Shaping a minibinder against a Copia-like N-terminal domain

The starting design is a helical minibinder of 73 residues, resting its first two helices against a retrotransposon Copia-like N-terminal domain-containing protein from the NPAAA clade. All structures and outcomes here are predicted rather than measured, and real binding may differ.

Target sequence: MTRNANAGAIAPPAPPPQDPSQIPENIYYVHPFDGPSSVSVSPVLTHSNYHDWARSMRRALGAKNKFDFVDGTIPVPIPFDPSYKAWSRCNMLVHSWIMNSVKESIAQSIIYLYYSF

Starting binder: MSSARLRRFARLLFFDPEDLDFLAYIKELLREKGLSEEEIDRILDEVMEEIIRRLEEGDDNPYEAILERVRRL

Predicted structure:
């Protein structure tokens, strides 16, 4: 990113990057248009399509460079680590994208097993 | 968030919906027996590990043995 205004346009200088997660190569990078509703896999997970759904979900997460959050490749930072908030945002996005991609009864089972502990 | 909760979420993604139904049923049985939430969590983690191990080893059907043990607790 340049610090100068573009030729032919009047724009303020861009501030320097303050957050490594705003760098596209960073493992915690999230595209500005991505959010909790931005990814879903169709058809949603049902009792009859797990293997096809899992492959589609892997591809969708891989396209966002987020599959590593599911397979345990990325360690959870300790809460005082500067990257903890960035990690937590990525973790919440991945969970939301998966939950968008399962039918309601299965979502309720996952919530029961994961969150009620 | 602890690494235990992250590991549990990742493990749930290895289960097809029929396995999730089984785990939810086991959890209900343990609650009906009056076990503490701490002991229920421990047993569910052990059941998840056993099912995952079976999938990796190609074992047949551990579900009946698991159910029998839970019923006797």
């Amino acid at each position: 990113m340049t610090r100068n205004a573009n030729a032919g346009a009047i724009a303020p200088p861009a501030p320097p990057p303050q957050d490594p997660s705003q760098i596209p190569e960073n493992i915690y990078y999230v595209h500005p248009f991505d959010g909790p509703s931005s990814v879903s896999v169709s058809p949603v997970l049902t009792h009859s399509n797990y293997h096809d759904w899992a492959r589609s979900m892997r591809r969708a997460l891989g396209a966002k460079n987020k599959f590593d959050f599911v397979d345990g490749t990325i360690p959870v930072p300790i809460p005082f680590d500067p990257s903890y908030k960035a990690w937590s945002r990525c973790n919440m996005l991945v969970h939301s994208w998966i939950m968008n991609s399962v039918k309601e009864s299965i979502a309720q089972s996952i919530i029961y097993l994961y969150y009620s502990f | 968030m602890s690494s235990a909760r992250l590991r549990r979420f990742a493990r749930l993604l290895f289960f097809d919906p029929e396995d999730l139904d089984f785990l939810a049923y086991i959890k209900e049985l343990l609650r009906e027996k009056g076990l503490s939430e701490e002991e229920i969590d421990r047993i569910l983690d052990e059941v998840m590990e056993e099912i995952i191990r079976r999938l990796e080893e190609g074992d047949d059907n551990p579900y009946e043995a698991i159910l029998e043990r839970v019923r006797r607790l």

On the binder's first helix, Phe9 lies against the target's His95, Ile98, Ile110 and Tyr114, with binder Leu12 and Leu13 extending this largely hydrophobic patch. Binder Pro17 opens the second helix beside target Tyr50. Further along, binder Asp21 hydrogen bonds to target His47, while binder Lys27, Glu28 and Arg31 bond to target Tyr112. This design is the current lead, and each trial builds on whichever design holds that place.

Trial 1 is D21I, and our model suggests that it hinders recognition of the target. Isoleucine cannot make the hydrogen bond that binder Asp21 offers target His47, which may be why the variant has no reliable placement. The aspartate stays.

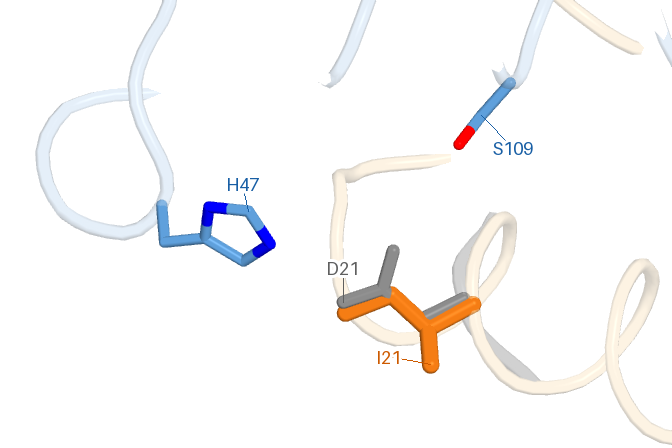
D21I overlaid on the earlier pose, with the old side chain in gray, the new one in orange, and target His47 and Ser109 in blue. Only one of the repeated predictions is pictured each time, with dashes for its possible hydrogen bonds; the discussion ignores those that don't recur across predictions.

With L13I in place for trial 2, predicted binding falls. Binder Leu13 touches target Val70 and Ile98, and its backbone bonds to target Tyr50. The isoleucine version cannot be docked with confidence. Although equal in size, isoleucine branches closer to the backbone, so shape may matter here as well as hydrophobicity.

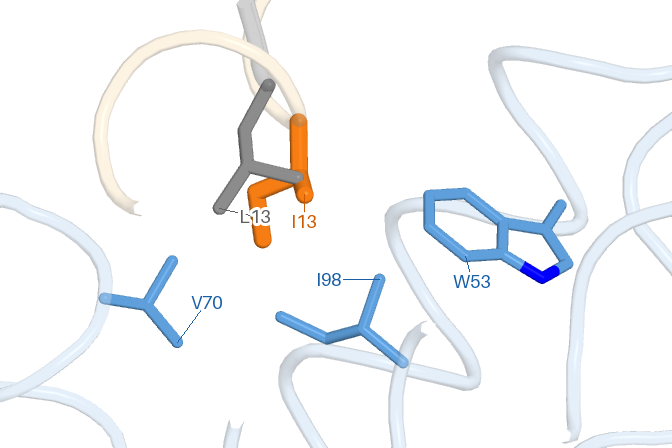
L13I with target Trp53, Val70 and Ile98.

With E18Q in trial 3, this binder is expected to grip the target about as well as before. Binder Glu18 only grazes target His47, and glutamine makes no lasting contact. The charge seems to matter little at this edge, and the current lead is unchanged.

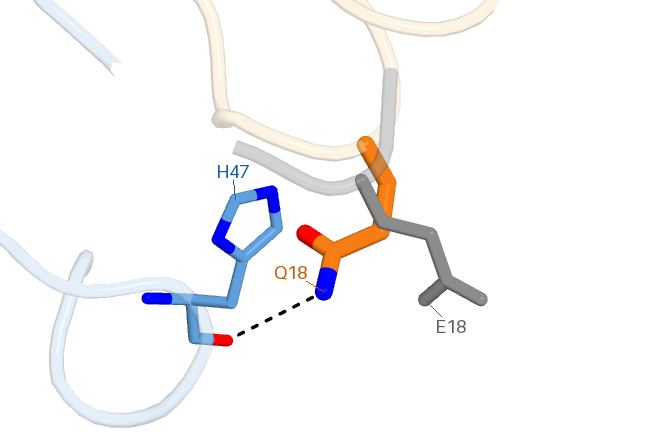
E18Q with target His47.

Trial 4 combines L12M, F15M and L44E, which our model suggests hinder recognition. Beforehand, binder Leu12 rests on target Leu113 and Tyr114, binder Phe15 skims target Tyr50, and binder Leu44 has no consistent partner on the target. Afterward, the pose is uncertain. Position 12 has the most contact to lose, but the effects cannot be separated, and all are discarded.

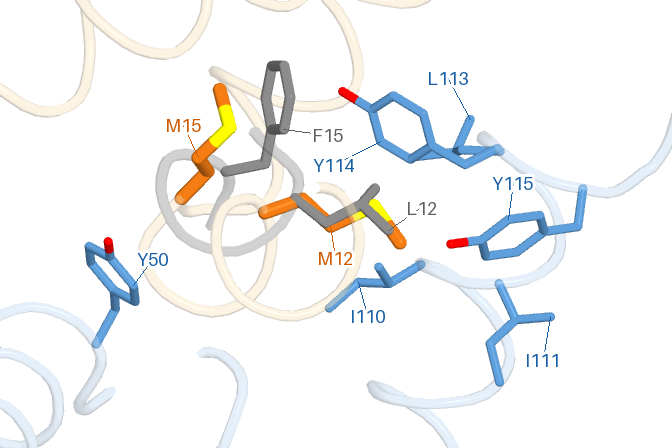
L12M and F15M with target residues including Tyr50, Leu113 and Tyr114.

With D16H and D21M in place for trial 5, computed binding drops. Binder Asp16 had leaned on target Tyr50, and binder Asp21 had bonded to target His47, but no dependable pose emerges without them. Losing the histidine's partner is again a plausible cause, though position 16 may contribute. Neither substitution is kept.

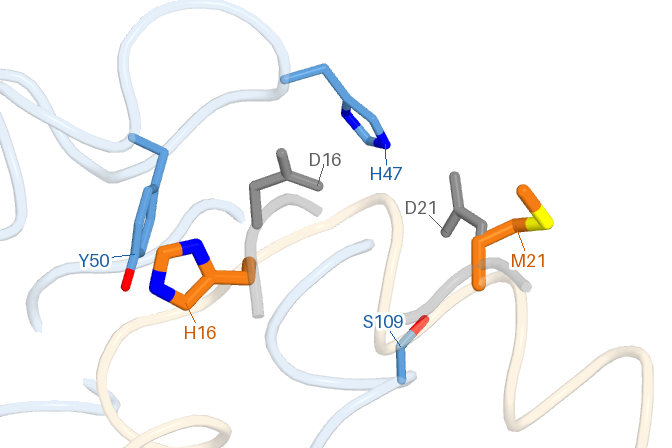
D16H and D21M overlaid on the earlier pose, with target His47, Tyr50 and Ser109.

With A10S and D16E in trial 6, the binder is predicted to grip the target far better. Binder Ser10 settles against target Val70, which alanine only brushed, and binder Glu16 preserves the contact with target Tyr50. Elsewhere, binder Arg7 reaches target Val76. Serine adds a hydroxyl with little bulk, while glutamate carries the same charge on a longer arm. Either could account for the gain, and both enter the current lead.

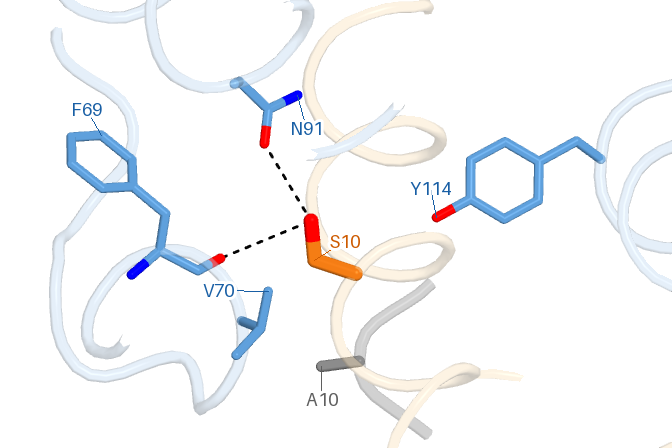
A10S with target Phe69, Val70, Asn91 and Tyr114.

Trial 7 is A24V, and our model suggests that it enhances recognition. Binder Ala24 touched only target Tyr112, whereas valine also reaches the target's Ser109 and Leu113, probably filling spare room along that helix. Other contacts rearrange: binder Leu13 gains target His95, binder Phe14 trades target Asp71 for Trp53 and Ala54, and binder Arg8 and Leu20 release target Leu113. Val24 is carried forward.

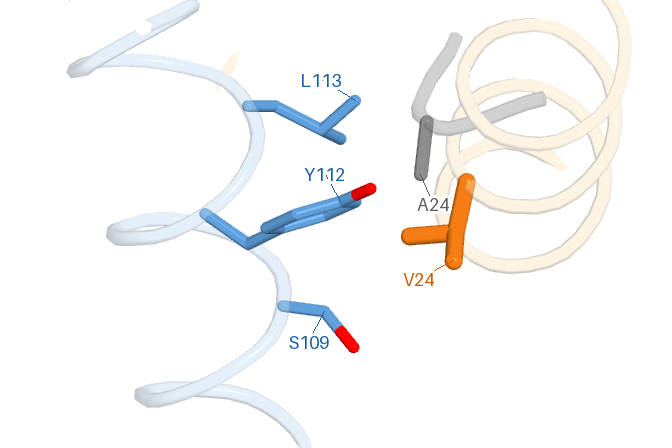
A24V with target Ser109, Tyr112 and Leu113.

With F15E in place for trial 8, predicted binding falls sharply. Old and new side chains alike hardly reach target Tyr50, so the local contacts do not explain this. However, binder Leu12 loses target Leu113, and binder Leu13 loses target His95 and Ile98, hinting that the substitution unsettles the neighboring helix. Phe15 stays in the binder.

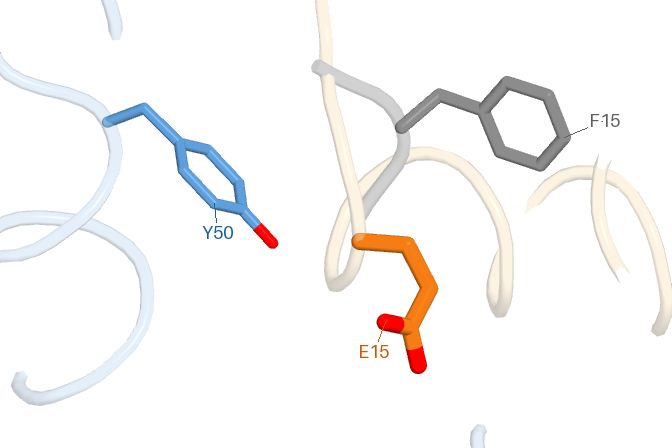
F15E with target Tyr50, the old binder overlaid on the new pose.

With L12K and E16F in trial 9, the modelled grip is far worse. Binder Leu12 had covered target Leu113, and binder Glu16 had met target Tyr50, but the variant finds no convincing position. Putting a charged lysine against a leucine is a likely cost, although the new ring at position 16 could also interfere. Both are dropped.

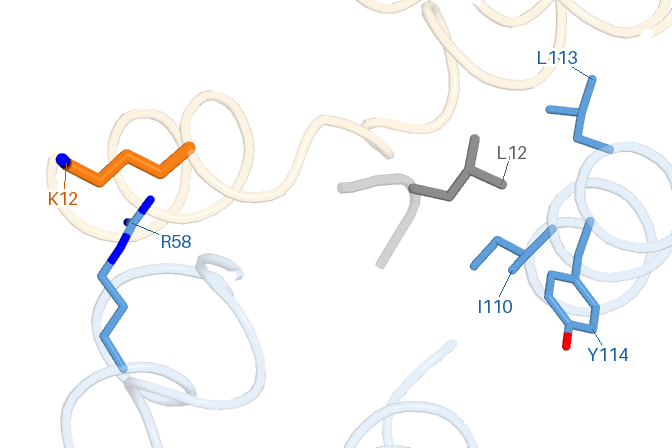
L12K overlaid on the earlier pose, with target Arg58, Ile110, Leu113 and Tyr114.

Trial 10 is L6P, which our model suggests greatly hinders recognition. Binder Leu6 lies against target Trp87. With proline, the binder adopts a different pose, in which this residue's backbone hydrogen bonds to that of target Val76. Proline's rigidity may redirect the loop, and the new bond apparently does not compensate. The leucine remains.

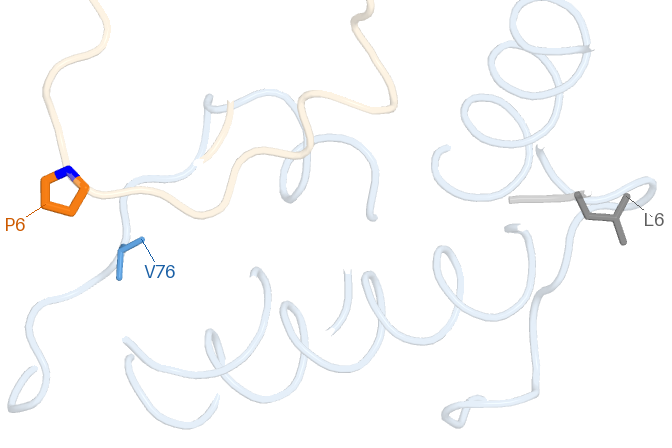
L6P with target Val76, the old binder overlaid on the new pose.

With D21W in place for trial 11, computed binding falls steeply. A bulky ring replaces the small acid that bonds to target His47, and the model cannot settle on a pose. As with isoleucine and methionine, a hydrophobic side chain seems a poor replacement for this polar contact, and the binder keeps Asp21.

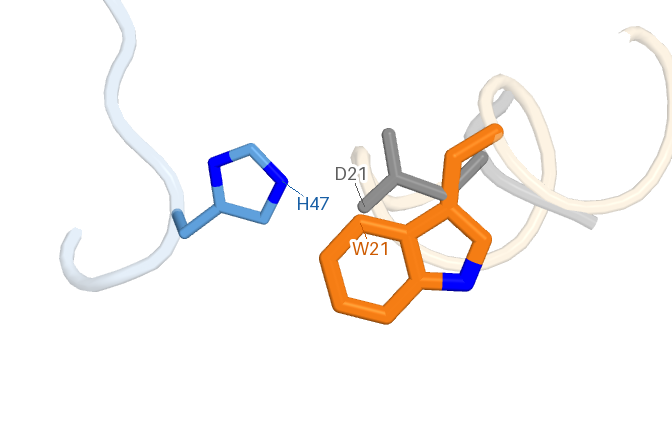
D21W overlaid on the earlier pose, with target His47.

With L23R in trial 12, the binder is expected to hold the target far less well. Binder Leu23 meets target Leu113 in a simple hydrophobic pairing, while the arginine variant has no trustworthy placement. Pressing a charge against that nonpolar surface is probably costly, and the substitution is set aside.

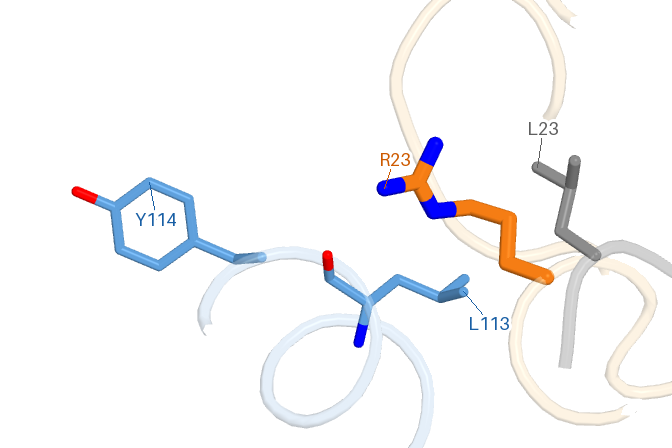
L23R overlaid on the earlier pose, with target Leu113 and Tyr114.

Trial 13 brings L12V, F14L and E37Q, and our model suggests that together they enhance recognition. The pose shifts, moving binder position 12 from target Leu113 to Val70 and Tyr114. Binder Phe14 had a backbone bond to target Tyr50 and filled a pocket including the target's Trp53, Ala54, Met57, Arg58 and Phe67. Leucine merely skims Tyr50 and Arg58 there. Binder Gln37 only brushes target Ser116 and Phe117, where glutamate had rested on Phe117.

Meanwhile, binder Arg5 gains a backbone bond with target Ser116, and binder Leu6 moves from target Trp87 to Met92 and His95. Given the local losses, the benefit may lie in the overall seating. No single substitution can take the credit, and all three join the current lead.

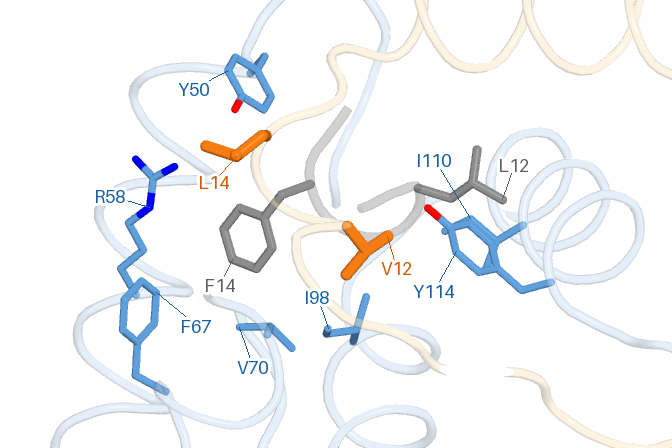
L12V and F14L with target residues including Tyr50, Arg58, Val70 and Tyr114.

With F9E, E16M and E18Y in place for trial 14, predicted binding plunges. Binder Phe9 had nestled among target His95, Ile98, Ile110 and Tyr114, while binder Glu16 and Glu18 touched target Tyr50 and His47, respectively. No clear pose survives. Burying an acid in place of the ring is the likeliest problem, but this trial does not isolate it. None is retained.

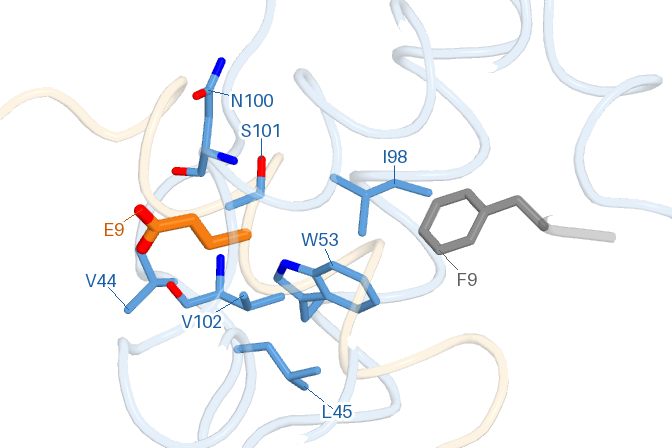
F9E overlaid on the earlier pose, with target residues including Leu45, Trp53 and Ile98.

With F9H alone in trial 15, the modelled grip is far worse. Histidine keeps a ring for the site between target His95, Ile98, Ile110 and Tyr114, yet the binder cannot be placed reliably. Since histidine is smaller and more polar, the site appears to need phenylalanine's hydrophobic bulk, which the current lead keeps.

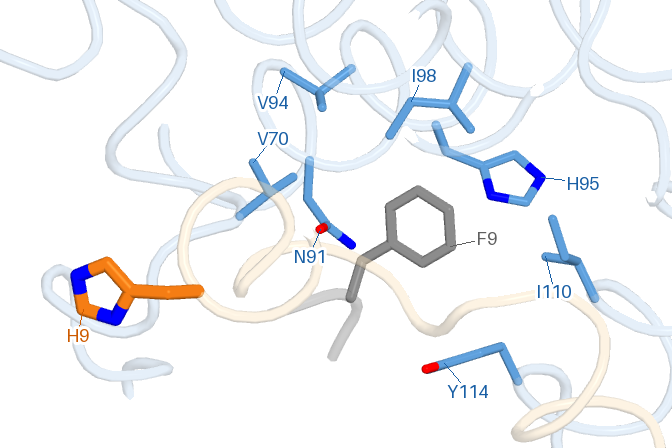
F9H overlaid on the earlier pose, with target residues including His95, Ile98, Ile110 and Tyr114.

Trial 16 is L13M, and our model suggests that it improves recognition. By now, binder Leu13 sits among the target's Trp53, Met57, Phe67, Val70 and Ile98. Methionine keeps these contacts and the backbone bond to target Tyr50, and adds target Ala54 and Arg58, once covered by binder Phe14. Binder Leu6 moves from target Met92 and His95 to Val76, Tyr84 and Trp87, and binder Arg5 loses its bond to target Ser116.

A long, unbranched side chain probably reaches further into the pocket. That would fit isoleucine's poorer showing, although it was tried before the pose shifted. Met13 joins the current lead.

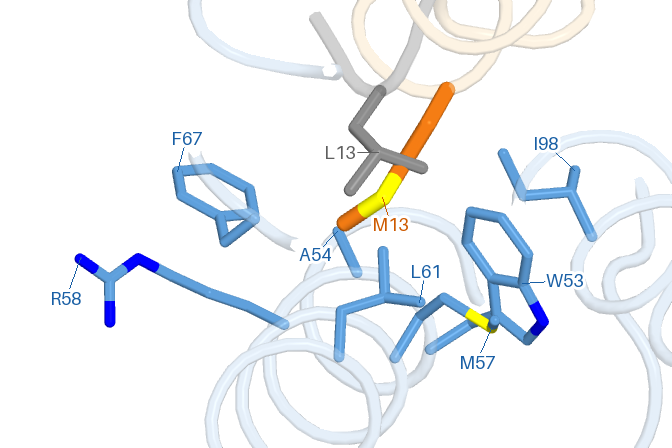
L13M with target residues including Trp53, Ala54, Met57, Arg58 and Phe67.

With P17D and D41S in place for trial 17, expected binding drops sharply. Binder Pro17 fits among target Leu45, His47, Tyr50 and Ile106, whereas binder Asp41 scarcely meets target Ser116. The variant's pose is unresolved. A charge in the proline's largely nonpolar niche seems the more probable cause, and both substitutions are left behind.

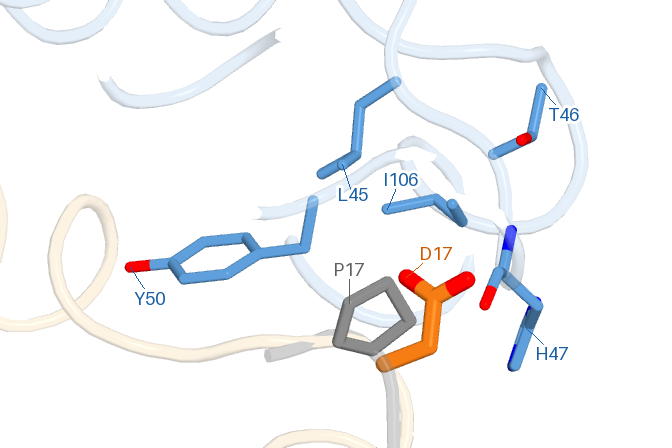
P17D overlaid on the earlier pose, with target Leu45, Thr46, His47, Tyr50 and Ile106.

With L14M and K27R in trial 18, the binder is predicted to grip the target less well. Binder Leu14 now rests on target Val70, but methionine only grazes target Tyr50. Binder Arg27 keeps lysine's packing against target Tyr112 and the bond to its backbone, yet loses target Leu113. Binder Leu6 also slips from target Val76, Tyr84 and Ser88. These scattered losses may add up, and the current lead stands.

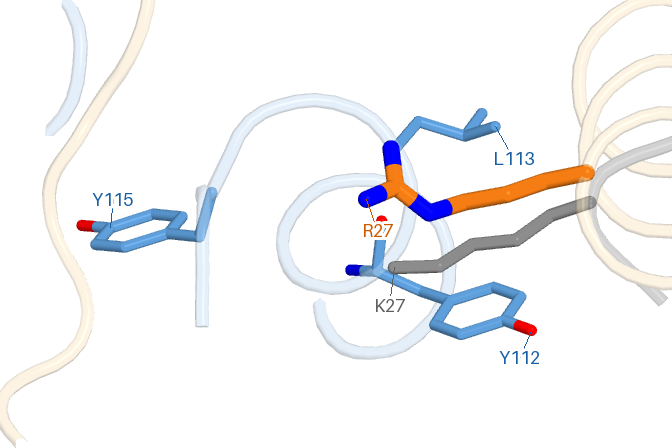
K27R with target Tyr112, Leu113 and Tyr115.

Trial 19 combines P17L, E28Q and D45E, which our model suggests strongly hinder recognition. They alter binder Pro17 in its niche by target Tyr50, binder Glu28, which bonds to target Tyr112, and binder Asp45, at the fringe of target Tyr114. No credible pose results. Leucine is nonpolar too, so proline's compact shape may be what counts, though the other substitutions could share the blame. None is adopted.

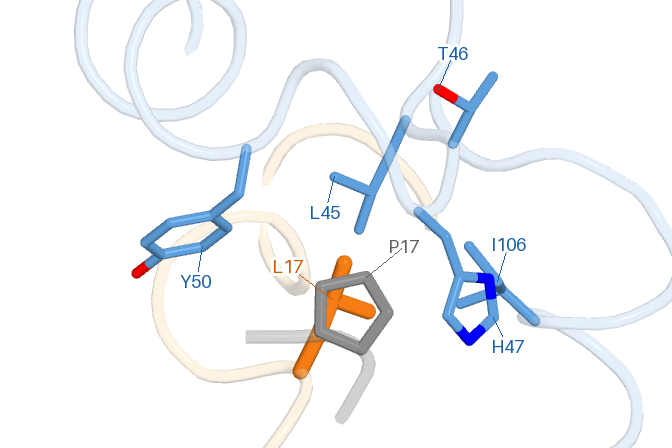
P17L overlaid on the earlier pose, with target Leu45, Thr46, His47, Tyr50 and Ile106.

The best design overall comes from trial 16. It carries A10S, L12V, L13M, F14L, D16E, A24V and E37Q, has a confidently modelled interface, and is predicted to bind far better than the start.

Final binder: MSSARLRRFSRVMLFEPEDLDFLVYIKELLREKGLSQEEIDRILDEVMEEIIRRLEEGDDNPYEAILERVRRL

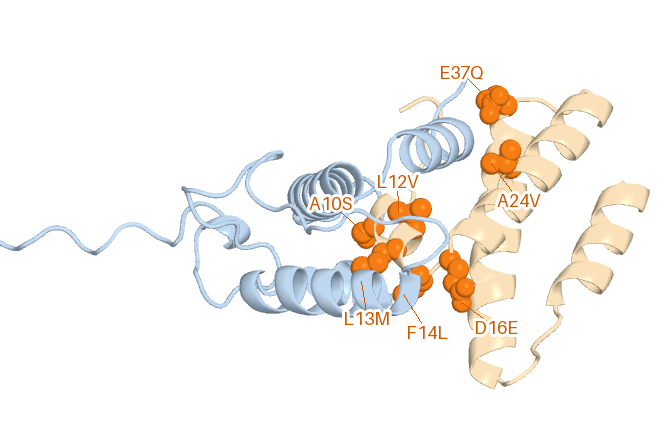
The whole final complex, with the target in pale blue, the binder in pale orange, and side chains that differ from the start as orange spheres.

For this target, the predictions favor a hydrophobic center on the binder's first helix: phenylalanine at position 9 against target His95 and Tyr114, a nonpolar residue such as valine at 12, and a flexible methionine at 13 in the pocket around target Trp53, Met57 and Phe67. Beside them, a small polar serine at 10 hydrogen bonds to target Asn91 and the backbone of target Phe69, and glutamate at 16 lies on target Tyr50, though these two were only tested together.

On the second helix, they favor proline at 17, aspartate at 21 to partner target His47, leucine at 23 and valine at 24 to cover target Leu113, and lysine at 27 and glutamate at 28 to bond with target Tyr112. They argue against charged or polar replacements in the hydrophobic contacts, hydrophobic ones at 21, isoleucine at 13, proline at 6, and glutamate at 15, even though that last position hardly meets the target.